The site posed a mixed chemical problem: an exposed helical patch of aromatic and aliphatic side chains lay beside several acidic ones. A binder had to cover the nonpolar surface without burying those carboxylates unpaired. The target was a histidine kinase/HSP90-like ATPase domain-containing protein from Bacillota, possibly a single domain of it, and the starting design was a helical minibinder of 84 residues. All structures and outcomes here were model predictions, untested by experiment.

Target sequence: MNRTYKLIVDNISENISLVRLNTSFIASRLDFNIEEIEDIKVSVSEAVNYQLNISEKTEIEFLITNNEIQIDVINENLHKKEMNGTSDKFAKMILETLMDKVVFGEKKIHLSKKLKD

Starting design: DLIEEFKILVKENAKDLSEKVLKMYEFVLLLVEIIKKSTDPTIVEYAYLAFKKFVKILKRRDKTEDHIKIAKVLDLILEEIEKR

In the starting complex, binder helices 2 and 3 covered target F90, M93, I94, T97 and L98, while binder K53, R60 and R61 paired with target E46, D39 and E35. Each mutant was made from, and compared with, the baseline, meaning the best design so far. Below, target residues are always labelled as such, and all others belong to the binder.

## Mutant 1: K53H

K53H reduced predicted binding, and the starting design remained the baseline. K53, in helix 3, had lain against target E46 and I94 and formed a salt bridge with the glutamate. The mutant could not be placed reliably on the target. Histidine is shorter and mostly neutral, so it probably could not sustain that ion pair.

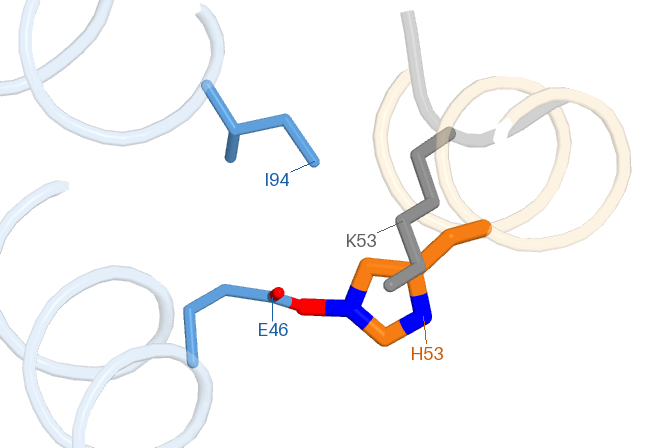
K53H beside target E46 and I94, with the old side chain gray, the new one orange and target residues blue. In every panel, a dashed line is a polar contact in that particular model; the description keeps to bonds found in a majority of the models.

## Mutant 2: L31D/I43A

L31D/I43A underperformed in silico and was dropped. L31 in helix 2 had rested on target F90, and I43 in helix 3 on target T86, but the mutant had no dependable binding geometry. A carboxylate beside an aromatic face is costly to desolvate, and alanine covers less surface than isoleucine. Either could have been responsible.

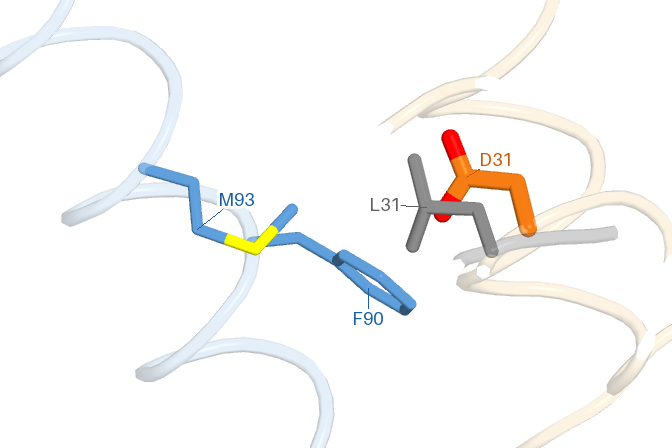
L31D with target F90 and M93.

## Mutant 3: M24A/F27Y

With M24A/F27Y, predicted affinity rose, and this mutant became the baseline. Both positions lay in helix 2. F27 had covered target M93 and T97; Y27 kept the methionine contact and hydrogen-bonded to target E96. A24 only grazed target T97, which M24 had leaned on. K20 also left that threonine and gained a hydrogen bond to the backbone of target M99. A tyrosine hydroxyl plausibly suited this border between nonpolar and acidic surface, though the replacements were not tested separately.

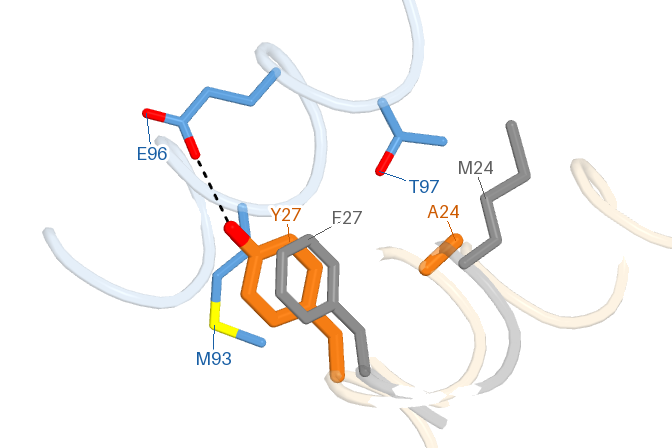
F27Y and M24A with target M93, E96 and T97.

## Mutant 4: K23L/R61K

K23L/R61K was predicted to boost binding and was carried forward. K23, in helix 2, had made no lasting contact, whereas L23 lay against target E96 and T97. In helix 3, K61 preserved the arginine's salt bridges to target E35 and D39 and also nestled against that glutamate.

Nearby, K20 and A24 settled onto target T97, and K20 hydrogen-bonded to the backbone of target E96. K20 gave up a salt bridge to target D100 but escaped the like charge of target K113. Closer packing with the charge pairing intact may have explained the gain.

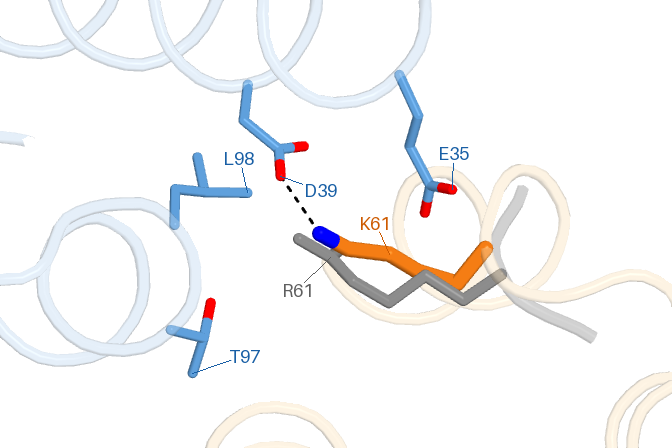
R61K with target E35, D39, T97 and L98.

## Mutant 5: H67E

Predicted affinity fell sharply with H67E, so the baseline stood. H67, in helix 4, had no persistent target contact, yet the mutant lost any well-defined placement. The contacts did not explain this. Extra negative charge facing an acidic site, or a disturbed binder fold, were possibilities.

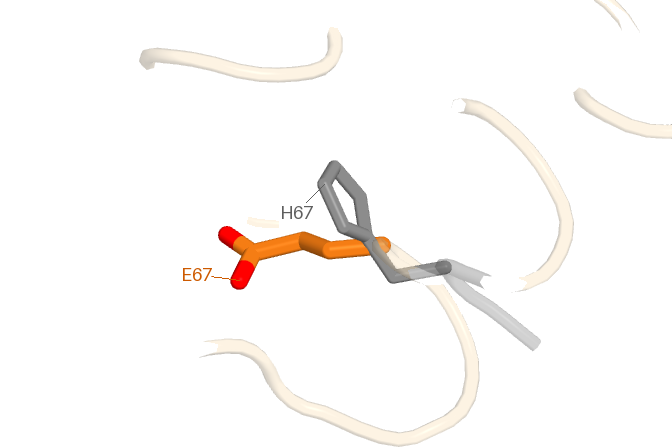
H67E laid onto the earlier design's pose, with no target residue close enough to draw.

## Mutant 6: F54H

F54H was expected to be a much weaker binder and was discarded. F54, in helix 3, had sat among target M93, I94 and T97, and with histidine no reliable complex emerged. Imidazole kept a ring there but added polar nitrogens, which probably lacked partners in this largely nonpolar spot.

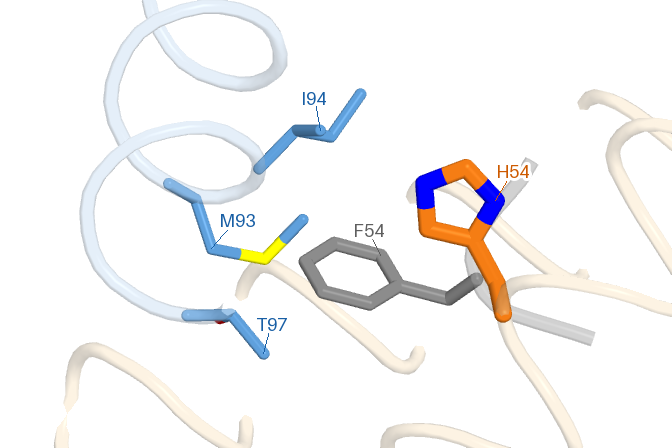
F54H with target M93, I94 and T97.

## Mutant 7: F54L

F54L outperformed the baseline in silico and replaced it. L54 kept the phenylalanine's contacts with target I94 and T97 but no longer reached target M93, which L30 in helix 2 now touched. L23 lost its contact with target T97. This single replacement showed that the position needed no aromatic ring. Leucine perhaps filled the space while letting helix 2 settle differently.

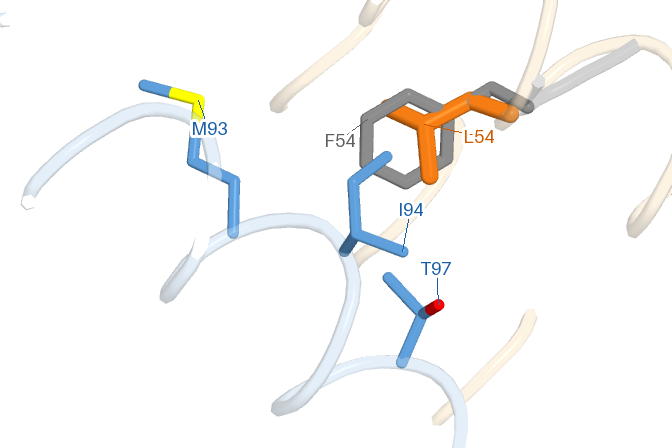
F54L with target M93, I94 and T97.

## Mutant 8: I35A/Y46I

I35A/Y46I was predicted to diminish binding greatly and was not kept. Y46, in helix 3, had lain across target S87 and F90, while I35, in helix 2, had no regular target contact. The mutant's position on the target was uncertain. Trimming I35 might have loosened the binder's own packing as the tyrosine's coverage was lost, but the effects could not be separated.

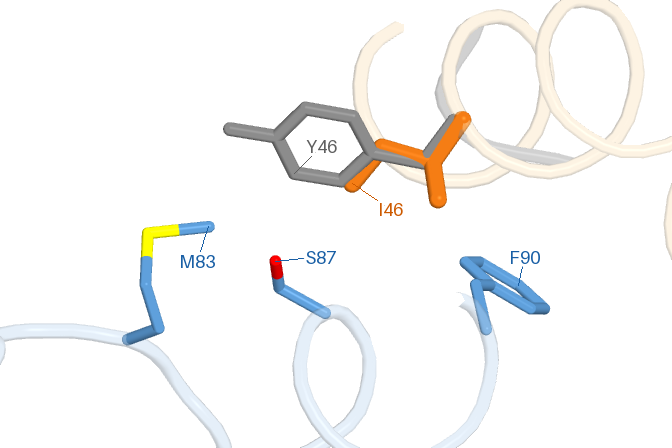
Y46I laid onto the earlier design's pose, with target M83, S87 and F90.

## Mutant 9: L58I/D62A

Predicted binding improved with L58I/D62A, which became the baseline. Neither position 58 in helix 3 nor position 62 in the following loop touched the target consistently, before or after, so the contacts offered no explanation. Removing a carboxylate near the basic residues that faced the acidic patch might have helped, as might altered internal packing.

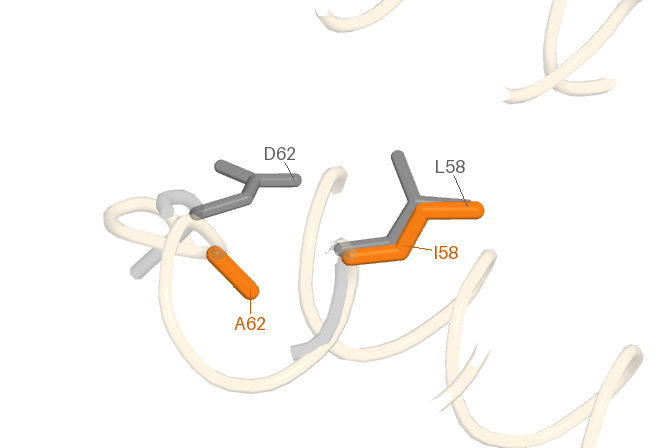
L58I and D62A, with no target residue near enough to show.

## Mutant 10: L31A/Y46I

L31A/Y46I lowered predicted affinity, leaving the baseline in place. L31 had spanned target F90 and M93, but A31 reached only the phenylalanine. Position 46 shifted from target S87 and F90 to target T86 and S87, and L54 lost target T97. Thinner coverage of the hydrophobic patch was a likely cause.

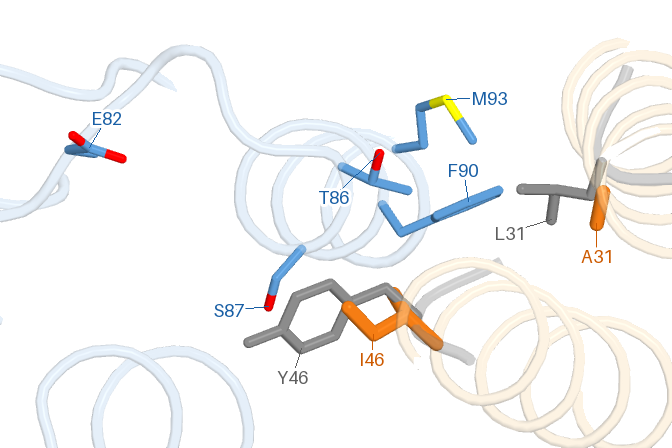
Y46I and L31A with target E82, T86, S87, F90 and M93.

## Mutant 11: L54V/K63T

L54V/K63T underperformed badly in silico and was set aside. L54 had pressed against target I94 and T97, whereas V54 merely brushed the isoleucine. In the loop, T63 lost the glancing contact of K63 with target E35, and I43 also came away from target T86. Valine seemed too short and is less suited to helices, though losing a positive charge may have contributed.

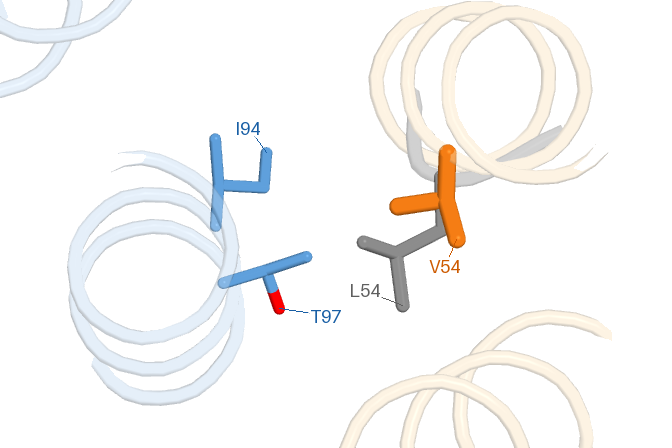
L54V with target I94 and T97.

## Mutant 12: V44I/Y46I

V44I/Y46I left predicted binding essentially unchanged, and the baseline was retained. Position 44, in helix 3, stayed off the interface. I46 held the contact with target F90 but not target S87, and I43 lost target T86. Tyrosine was therefore dispensable in this combination. The earlier losses involving Y46I may have owed more to I35A and L31A, unless V44I compensated here.

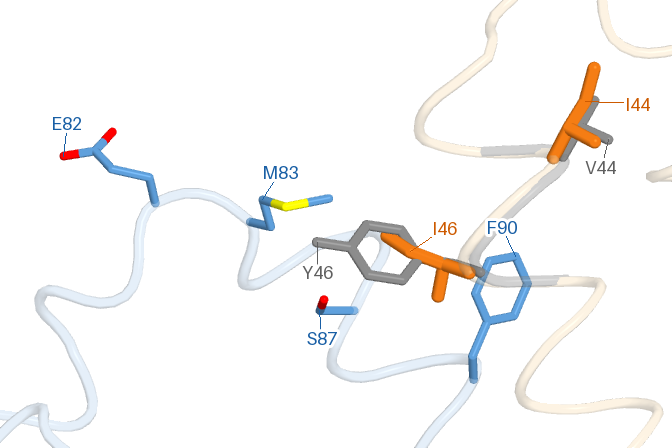
Y46I and V44I with target E82, M83, S87 and F90.

## Mutant 13: I68F/A71V

I68F/A71V performed about as well as the baseline in silico and was not adopted. Both helix 4 positions remained clear of the target. L23 regained target T97, and K63 formed a salt bridge with target E35 as R60 lost its own. The added bulk appeared tolerated, with the glutamate simply changing partners.

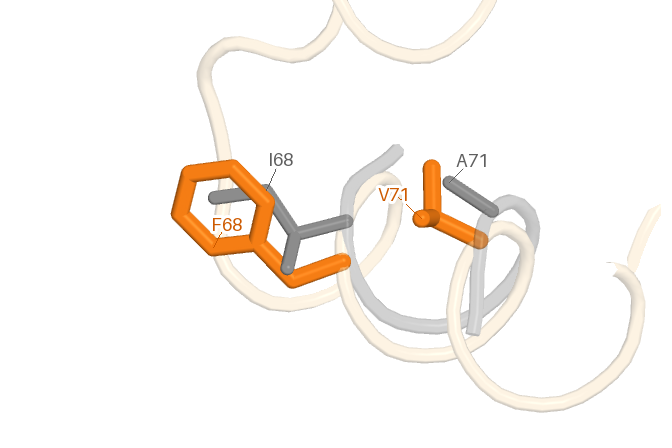
I68F and A71V, with no target residue within drawing range.

## Mutant 14: I34V/L54F

I34V/L54F was expected to be a weaker binder, and the baseline stayed. I34, in helix 2, had rested on target F90, which the shorter valine scarcely reached. F54 recovered target M93 while L30 lost it, reversing the exchange seen with F54L. New contacts from L23 to target T97 and a salt bridge from K63 to target E35 did not make up the difference. The result fitted the preference for leucine at 54, although I34V may have shared the cost.

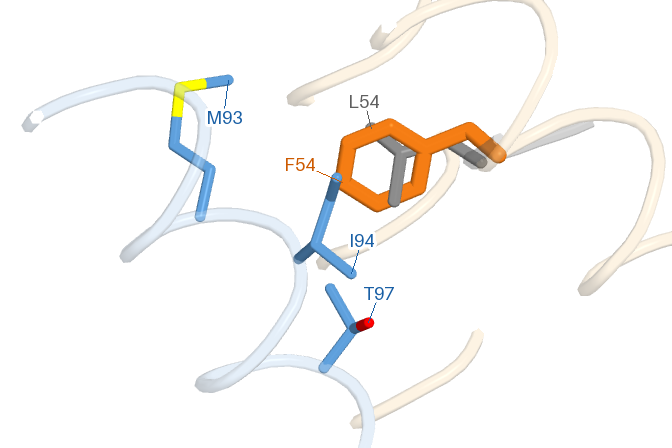
L54F with target M93, I94 and T97.

## Mutant 15: L23A/K53F

For L23A/K53F, predicted affinity dropped steeply, and the mutant was rejected. L23 had lain against target E96, and K53 had paired with target E46. No trustworthy arrangement of the complex remained. Like histidine, phenylalanine lacked lysine's long, charged side chain, again suggesting that the salt bridge mattered, though the shortened residue 23 could also have hurt.

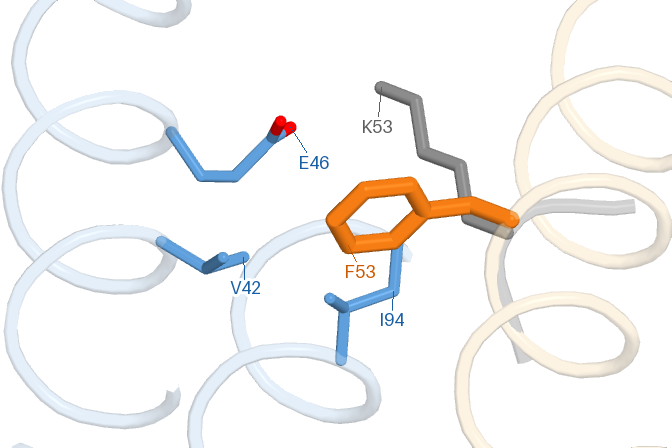
K53F with target V42, E46 and I94.

## Mutant 16: L54M/R60L

L54M/R60L strongly reduced predicted binding and was not carried forward. M54 touched target I94 and T97, as leucine had. R60, in helix 3, had lain along target E35 and E38 and formed salt bridges with target E35 and D39, but L60 made no sustained contact. The lost ion pairs were the likelier cause, although methionine's flexibility might have added to it.

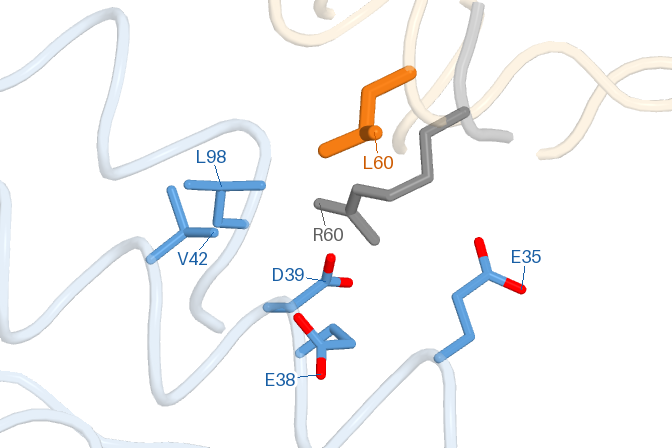
R60L with target E35, E38, D39, V42 and L98.

## Mutant 17: K20A/K61L

K20A/K61L was predicted to diminish binding severely, so the baseline held. K20 had hydrogen-bonded to the backbone of target E96 and M99 and rested on target T97, while K61 had paired with target D39. The mutant found no convincing position on the target. Neither new side chain could make those polar interactions, and losing both plausibly loosened the interface at separate points.

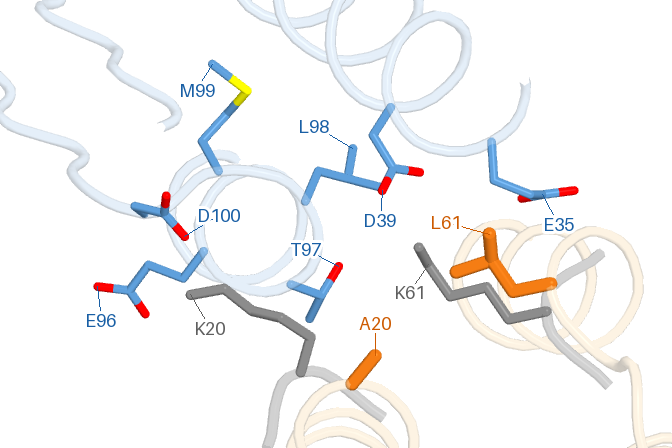
K20A and K61L laid onto the earlier design's pose, with target E35, D39, E96, T97, L98, M99 and D100.

## The final design

The best design was mutant 9, carrying K23L/M24A/F27Y/F54L/L58I/R61K/D62A. It was expected to be a much stronger binder than the starting design, and its interface was modelled with confidence.

Final sequence: DLIEEFKILVKENAKDLSEKVLLAYEYVLLLVEIIKKSTDPTIVEYAYLAFKKLVKIIKRKAKTEDHIKIAKVLDLILEEIEKR

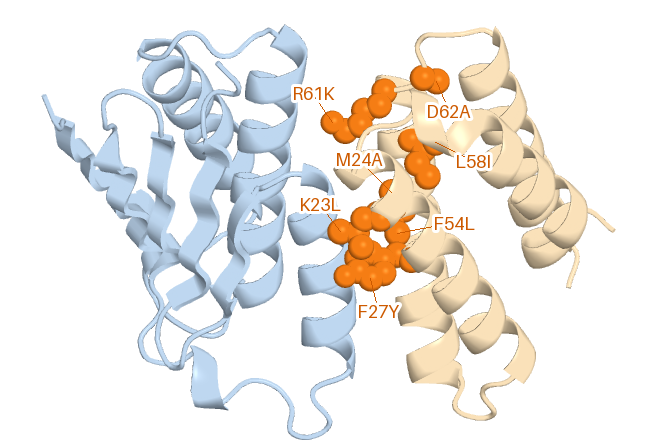
The whole final complex, with the target pale blue, the binder pale orange and side chains that differ from the start as orange spheres.

## What the target asked of a binder

The predictions favored a nonpolar center with charged and hydrogen-bonding edges. L31, I34, I43, Y46, A47 and A50 surrounded target F90, L30 and L31 covered target M93, and I57 met target L98. Against target I94 and T97, position 54 did best with leucine, ahead of phenylalanine and the polar histidine. Position 46 could accept isoleucine in one combination.

At the acidic edge, the predictions favored long cationic side chains: K53 for target E46, R60 for target E35 and D39, and K61 for target D39. Around target E96 and T97, they favored K20 reaching the backbone, nonpolar L23, small A24 and hydrogen-bonding Y27.

They disfavored removing those positive charges, putting polar groups in the hydrophobic center, shortening residues 31 or 34 or going below leucine's size at 54, and placing glutamate at 67. Much of this rested on paired replacements, so it applied more firmly to each region's chemistry than to any single residue.